Editing a nanobody against a BrnT family toxin

The target is a BrnT family toxin, possibly a single domain of it: MNDYEWDESKRLSNVAKHRIDFAAVNEFEWETAHAEESDRYGEIRYAATGYIGSRLHRVIYTIRGDRKRIISIRKASPREMREYAQA

The starting binder is a nanobody, numbered sequentially like the target: QVQLVESGGGLVQTGDSLRLSCAASGRTFRFYAVGWFRQAPGKERELVAAIGPSGRSTYYADFAKGRFTISRDNAKNMLYLRMSSLKPEDTAVYYCAALPDGILSSISERARYWGQGTQVTVSS

The predicted pose of the binder on its target:
């Protein structure tokens, strides 16, 4: 049922920096997201562009156990929006 | 991590139907878009169909439209391909594969996990 986890300190930092609470990820549309991955010292990180409500967002996460561990959420950049639209 | 095992292949005749299954292990299957690929001898592997993590979005290659149906059951960790109106040109090894989130146009060979494949042979 609970697909998400996160560090509380990173949640608070994300609110301060981007004005977005990690809880917003519960509204993120994974079905139509466009994701890419990178290897960070043996840990794969994913960067997904997808909708929260009517606006595209960029979610950075990793998979730990059976949950997505949220690292950051922000509004998508203009470049990310163009790339998503052309998909 | 996801491990994938295909089953349900076999020898059938032109016009027959066949259902392929892919059993996934691990607890993160629901986080992946998954799909079916096929490879005939001497040909490059090609996408047949893909389905998003929740099962609400699907994609079909042109040759599969109207004949093949992809579906998934996240509670059972299963992916399926129902093939109907089979033709000799559908003869190939069929693979299931797990992709990073989403099924948008980047249906390249970015799949991280692959099954061993199941042979489908369609005789005239």

All structures and outcomes here come from computational prediction, and none has been tested by experiment.

The first variant combines S57T in the binder's CDR2 with R110K and R112P in CDR3. S57 packs against target E31 and hydrogen-bonds to it through both backbone and side chain, R110 has no stable contact, and R112 forms a salt bridge with target E37. The variant is a poorer predicted binder, so the starting design remains the running best. T57 loses the side-chain hydrogen bond, K110 stays out of contact, and P112 only grazes E37. The lost polar interactions may outweigh new contacts from binder I103 to target T32 and A33, but no single edit can be blamed.

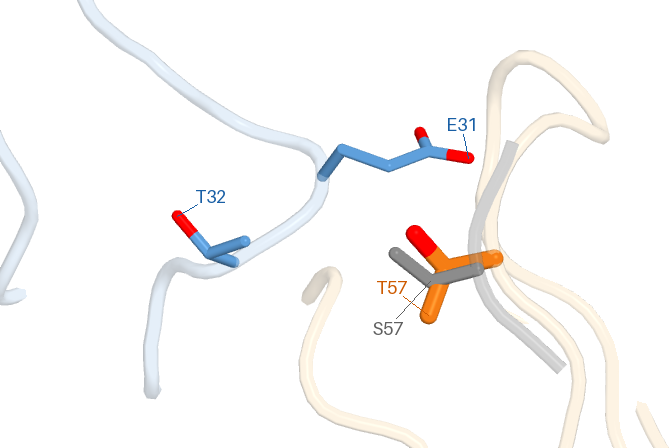
S57T beside target E31 and T32, with the old side chain in gray, the new one in orange and target residues in blue. Only one of the repeated predictions is pictured each time, with dashes for its possible hydrogen bonds; only those that persist from model to model count as bonds in the text.

S105V replaces a CDR3 serine that just brushes target A87. Predicted binding is about the same, and the edit is not kept. V105 finds no lasting contact, while in CDR1, T28 gains packing on target D66 and F31 loses it on target I63. The valine seems to have nothing to pack against.

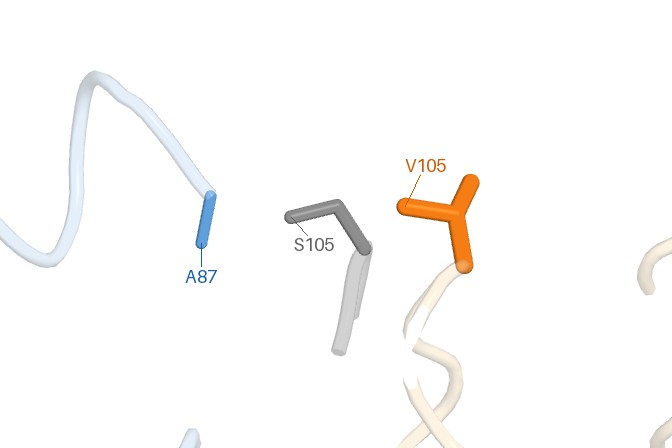
S105V with target A87.

D101Q edits a CDR3 aspartate that packs against target W30 and forms a salt bridge with target K68. The variant is neither a better nor a poorer predicted binder, and the running best stands. Q101 packs on target H34 and A35 instead. Either this packing compensates for the salt bridge, or the bridge contributes little.

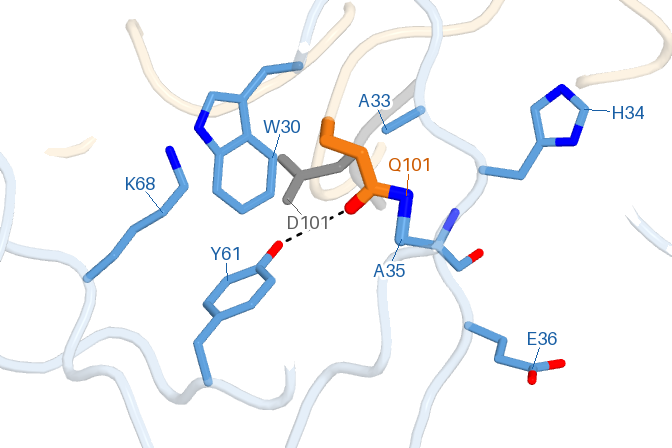
D101Q among target W30, H34, A35 and K68.

D101G removes the same side chain altogether, and with it the means of reaching W30 and K68. This is a better predicted binder and becomes the running best. G101 only lightly touches target W30, A33 and A35, so direct contacts do not explain the gain. Since glycine improves on both aspartate and glutamine, the loop may benefit from extra room or backbone freedom here.

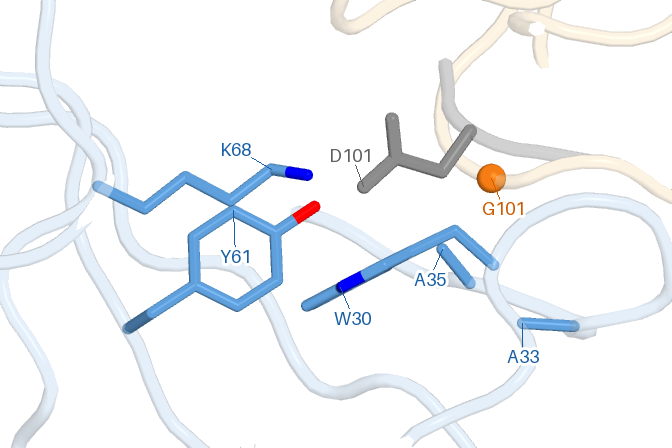
D101G near target W30, A33, A35 and K68.

G52A adds a methyl group to a CDR2 glycine in marginal contact with target E31. The result is a much poorer predicted binder and is discarded. No reliable bound arrangement emerges, so the new contacts are unknown. Possibly even a methyl crowds the loop that holds E31.

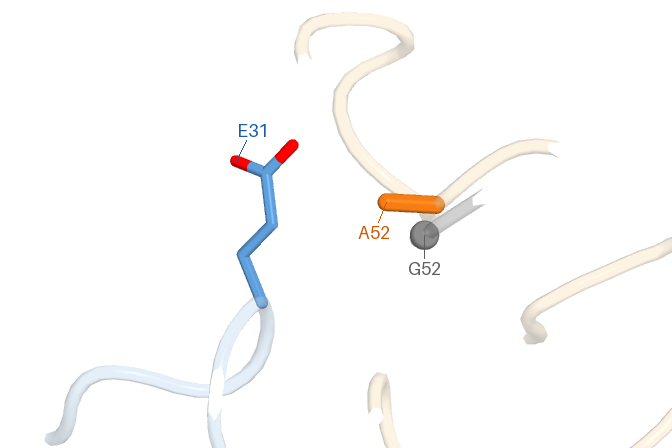
G52A with target E31.

G55K places a long, positive side chain at another CDR2 glycine that grazes target E31. It makes a far poorer predicted binder and is dropped. The complex cannot be modelled with confidence. Lysine might in principle pair with the glutamate, but glycine can adopt backbone angles that strain other residues, and this turn may need them.

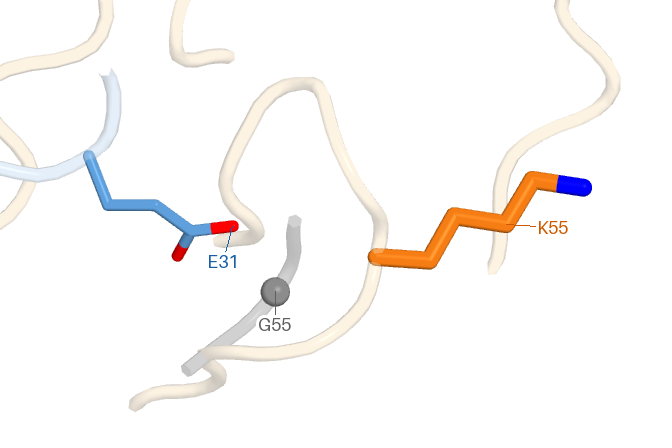
G55K with target E31.

G55T puts a smaller, uncharged residue at that same glycine near E31. This too is a much poorer predicted binder, and the glycine stays. Again the placement on the target is uncertain. Similar losses from such different side chains suggest that backbone shape or space matters more here than charge.

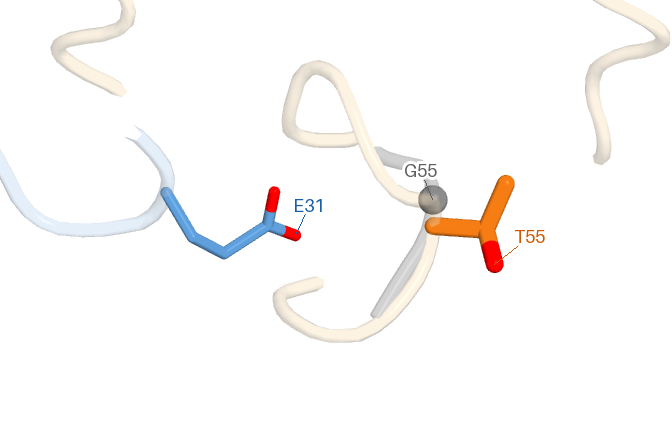
G55T with target E31, the variant laid onto the earlier design's pose.

S106R edits a CDR3 serine that has only a faint contact with target A87. Predicted binding is essentially unchanged, and the running best keeps its serine. R106 has no persistent partner on the target, so it probably points into solvent, where an arginine is easily accommodated.

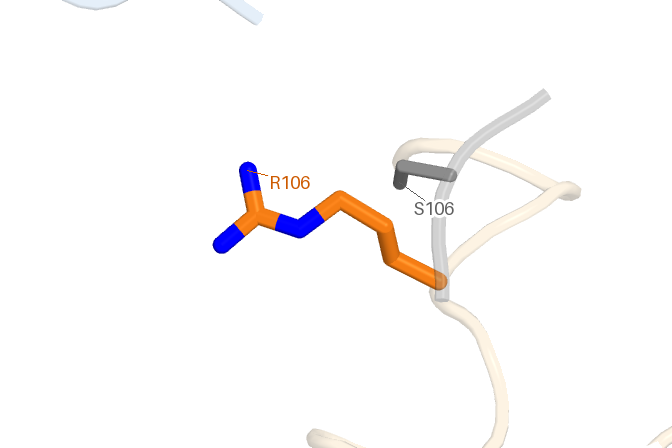
S106R, with the old binder laid onto the new pose and no target residue close enough to draw.

R30S shortens a CDR1 arginine that forms a salt bridge with target D3 and a hydrogen bond to the backbone of target D66. The variant is a far poorer predicted binder and is rejected. S30 makes no stable contact. Arginine's length and its positive, hydrogen-donating tip apparently tie together two parts of the target that serine cannot reach.

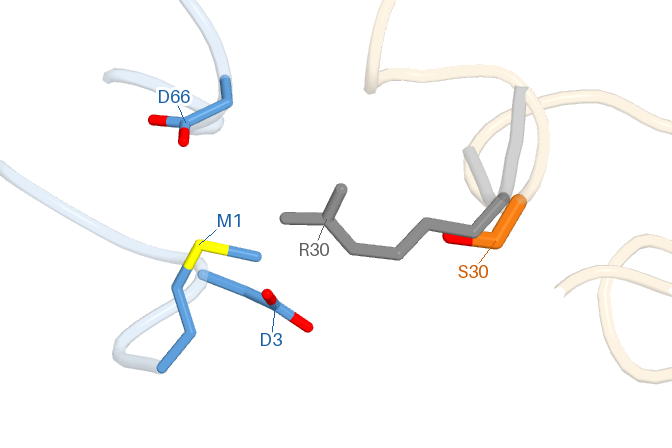
R30S with target M1, D3 and D66.

The next variant combines P53R in CDR2 with I103E and S106V in CDR3. P53 packs on target E31, I103 lies lightly against target A33 and H34, and S106 brushes target A87. Together the edits give a much poorer predicted binder, and none is kept. There is no dependable complex to inspect. Arginine could disturb the CDR2 turn, or glutamate could be repelled by nearby acidic target residues, but the effects cannot be separated.

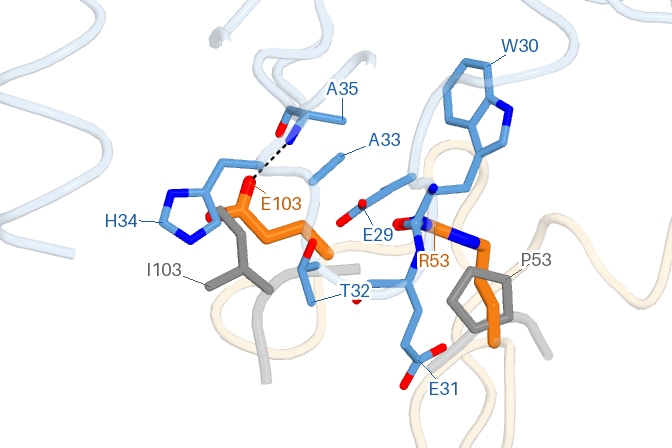
P53R and I103E along target residues E29 to A35.

L104R replaces a CDR3 leucine that has no stable contact with the target. The variant is a better predicted binder and takes over as the running best, which now carries D101G and L104R. R104 packs on target T32, H34, Y84 and A87, and its backbone pairs with that of A33. It also hydrogen-bonds to the Y84 side chain and the backbones of Y84 and A87, while binder S105 gains a hydrogen bond to the backbone of target A35. A long side chain with a polar tip seems to suit this site, bridging the edge of the target's strand and its C-terminal helix.

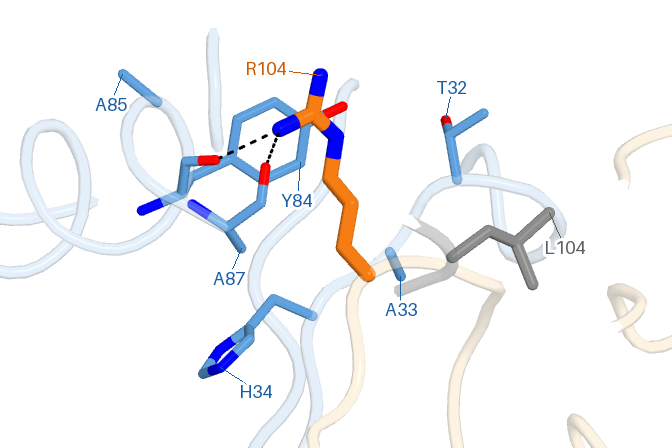
L104R among target T32, A33, H34, Y84 and A87, with the old binder laid onto the new pose.

R112P is now made on its own. In the running best, this CDR3 arginine packs on target E37 and I44 and forms a salt bridge with E37. A poorer predicted binder results, and the arginine is retained. P112 merely skims target Y46. Proline can supply neither the reach nor the charge, and may also constrain the loop, so this edit could account for some of the loss in the first variant.

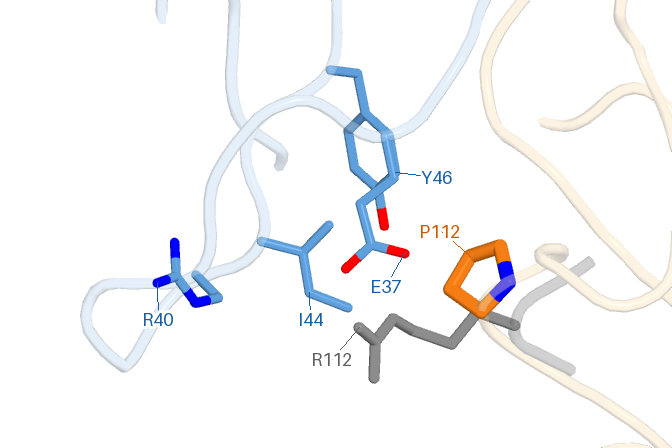
R112P with target E37, R40, I44 and Y46.

S106R, I107M and E109G are combined in a stretch of CDR3 where none of the three residues has a lasting target contact. The combination is a better predicted binder, and all three edits enter the running best. M107 packs on target A87, R106 grazes it and G109 remains out of contact, while binder R104 loses its hydrogen bond to the A87 backbone. Methionine packing may help, as may a more positive loop facing an acidic surface. S106R alone made no difference in an earlier design, but the credit here belongs to the group.

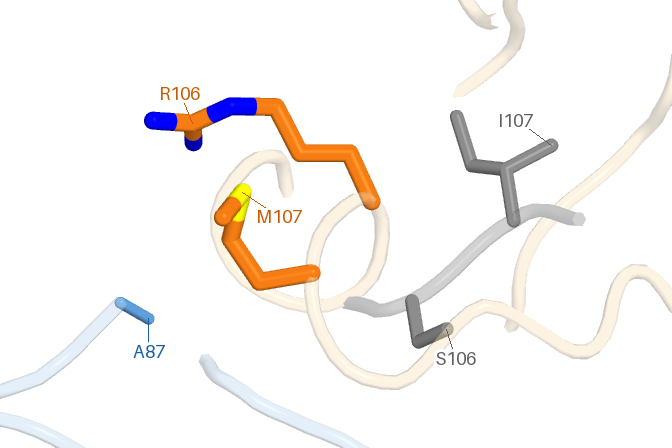
I107M and S106R near target A87, with the old binder laid onto the new pose.

P53G removes the CDR2 proline ring that packs against target E31. The variant is a poorer predicted binder and is set aside. G53 makes a backbone hydrogen bond to E31, and binder R104 and R112 regain contacts with target A87 and E37, respectively. These evidently do not compensate, perhaps because proline both covers E31 and holds the loop in shape.

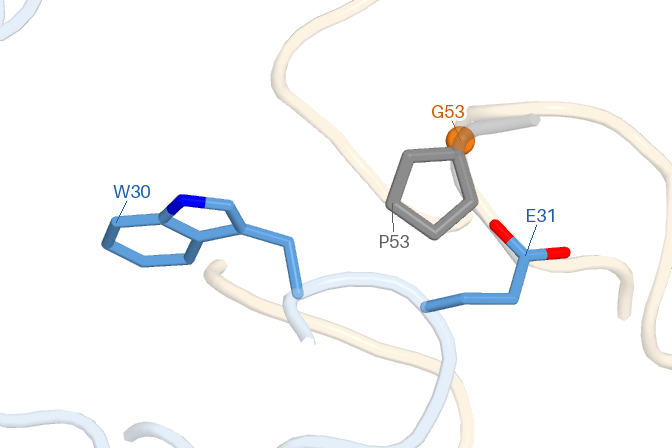
P53G with target W30 and E31.

P100E edits a CDR3 proline that rests on target A35, E36 and Y46. This is a much poorer predicted binder, leaving the running best unchanged. E100 sits close to the like charge of target E37, and the backbone hydrogen bonds from binder G101 to target Y61 and from binder R104 to target A33 disappear. Repulsion and the loss of a rigid packing residue probably combine to displace the loop.

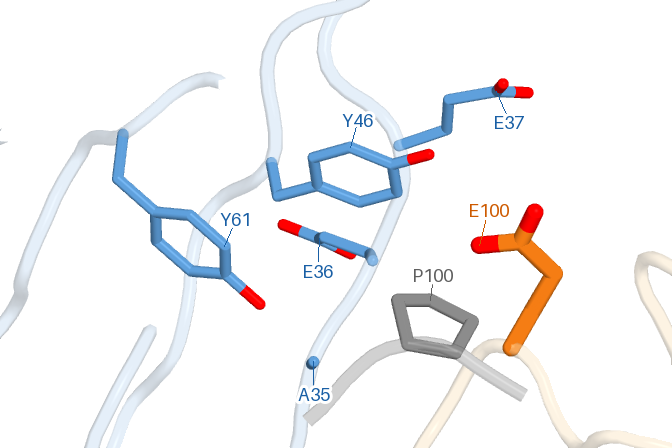
P100E among target A35, E36, E37, Y46 and Y61.

G102K adds a side chain to a CDR3 glycine whose backbone hydrogen-bonds with the backbones of target W30 and A33. The outcome is a far poorer predicted binder, which is not carried forward. K102 packs on target T32 and keeps the bond to A33, but loses that to W30. Binder S57 regains a hydrogen bond to target E31, yet G101, I103 and R104 lose theirs to target Y61, E31 and T32, respectively. The lysine appears to push the loop out of its close fit.

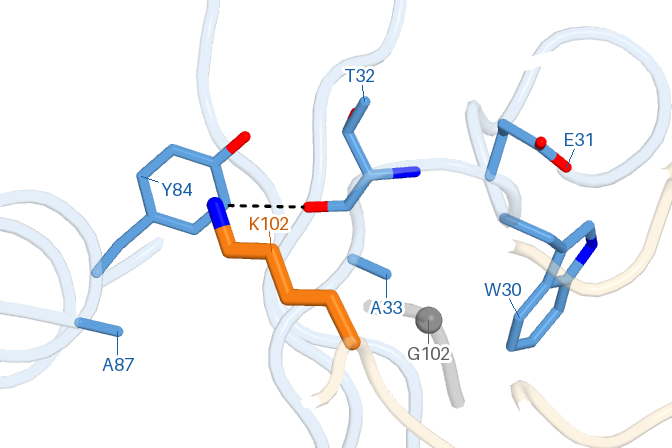
G102K beside target W30, E31, T32 and A33.

S54T adds a methyl group to a CDR2 serine that hydrogen-bonds to target E31 through both backbone and side chain. As a predicted binder the variant is on a par with the running best, and it is not adopted. T54 preserves these bonds and adds packing on E31. The shared hydroxyl probably does the useful work, with the methyl merely tolerated.

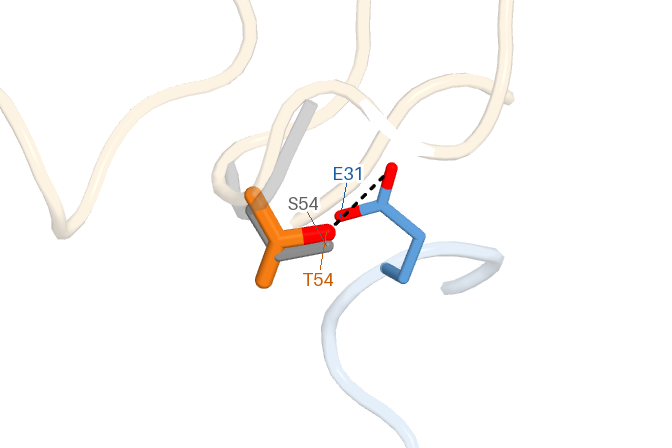
S54T with target E31.

R104Q edits the CDR3 arginine that packs on target T32, H34, Y84 and A87 and hydrogen-bonds to T32, A33 and Y84. Predicted binding hardly changes, and the arginine stays. Q104 loses the bonds to T32 and Y84 but keeps the packing and the backbone pairing with A33, and also packs on A33. Binder R112 gains packing on target Y46. Positive charge therefore seems dispensable at 104. Arginine and glutamine share an unbranched stem and a polar end, which may fit here where leucine does not.

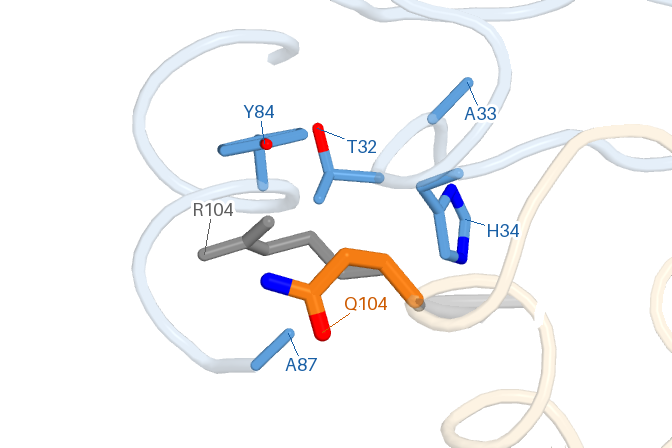
R104Q among target T32, A33, H34, Y84 and A87.

G102V puts a short, branched side chain on the glycine that pairs with the backbones of target W30 and A33. It yields a much poorer predicted binder and is discarded. Like lysine, V102 packs on target T32 and keeps only the A33 bond. Binder G101 and I103 again lose their hydrogen bonds to target Y61 and E31, and R104 stops packing on T32. Similar damage from charged and nonpolar residues suggests that the position has no room for a side chain.

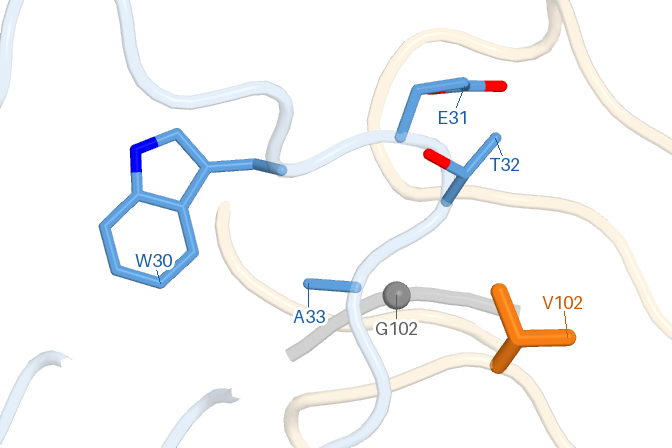
G102V beside target W30, E31, T32 and A33.

The best design overall carries D101G, L104R, S106R, I107M and E109G, all in CDR3. It is a far better predicted binder than the start, and its interface is modelled with confidence.

Its sequence is: QVQLVESGGGLVQTGDSLRLSCAASGRTFRFYAVGWFRQAPGKERELVAAIGPSGRSTYYADFAKGRFTISRDNAKNMLYLRMSSLKPEDTAVYYCAALPGGIRSRMSGRARYWGQGTQVTVSS

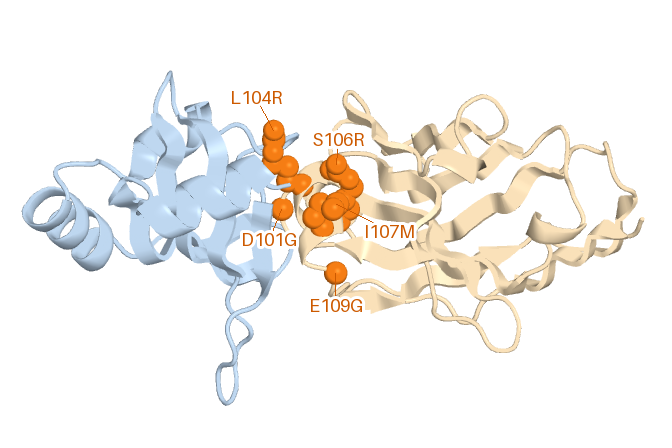
The final complex, with the target in pale blue, the binder in pale orange and the side chains that differ from the start as orange spheres.

Against this target, the predictions favor a CDR3 that lies close along target W30 to A35 and hydrogen-bonds through its backbone. That fit is best served by proline at binder position 100, glycine at 101 and 102, and a long polar residue such as arginine or glutamine at 104, reaching target Y84 and A87. Methionine at 107 packs on A87, though its benefit is seen only together with R106 and G109.

The predictions also favor binder arginines at 30 and 112, paired with target D3 and E37. Binder T28, F31 and Y32 cover target I63, and R27 pairs with target D66, but these positions are untested. In CDR2, the preferred loop around target E31 keeps G52, P53 and G55, with serine or threonine at 54. The changes to avoid are side chains at 52, 55 or 102, a negative charge at 100 beside target E37, and removal of P53, R30 or R112.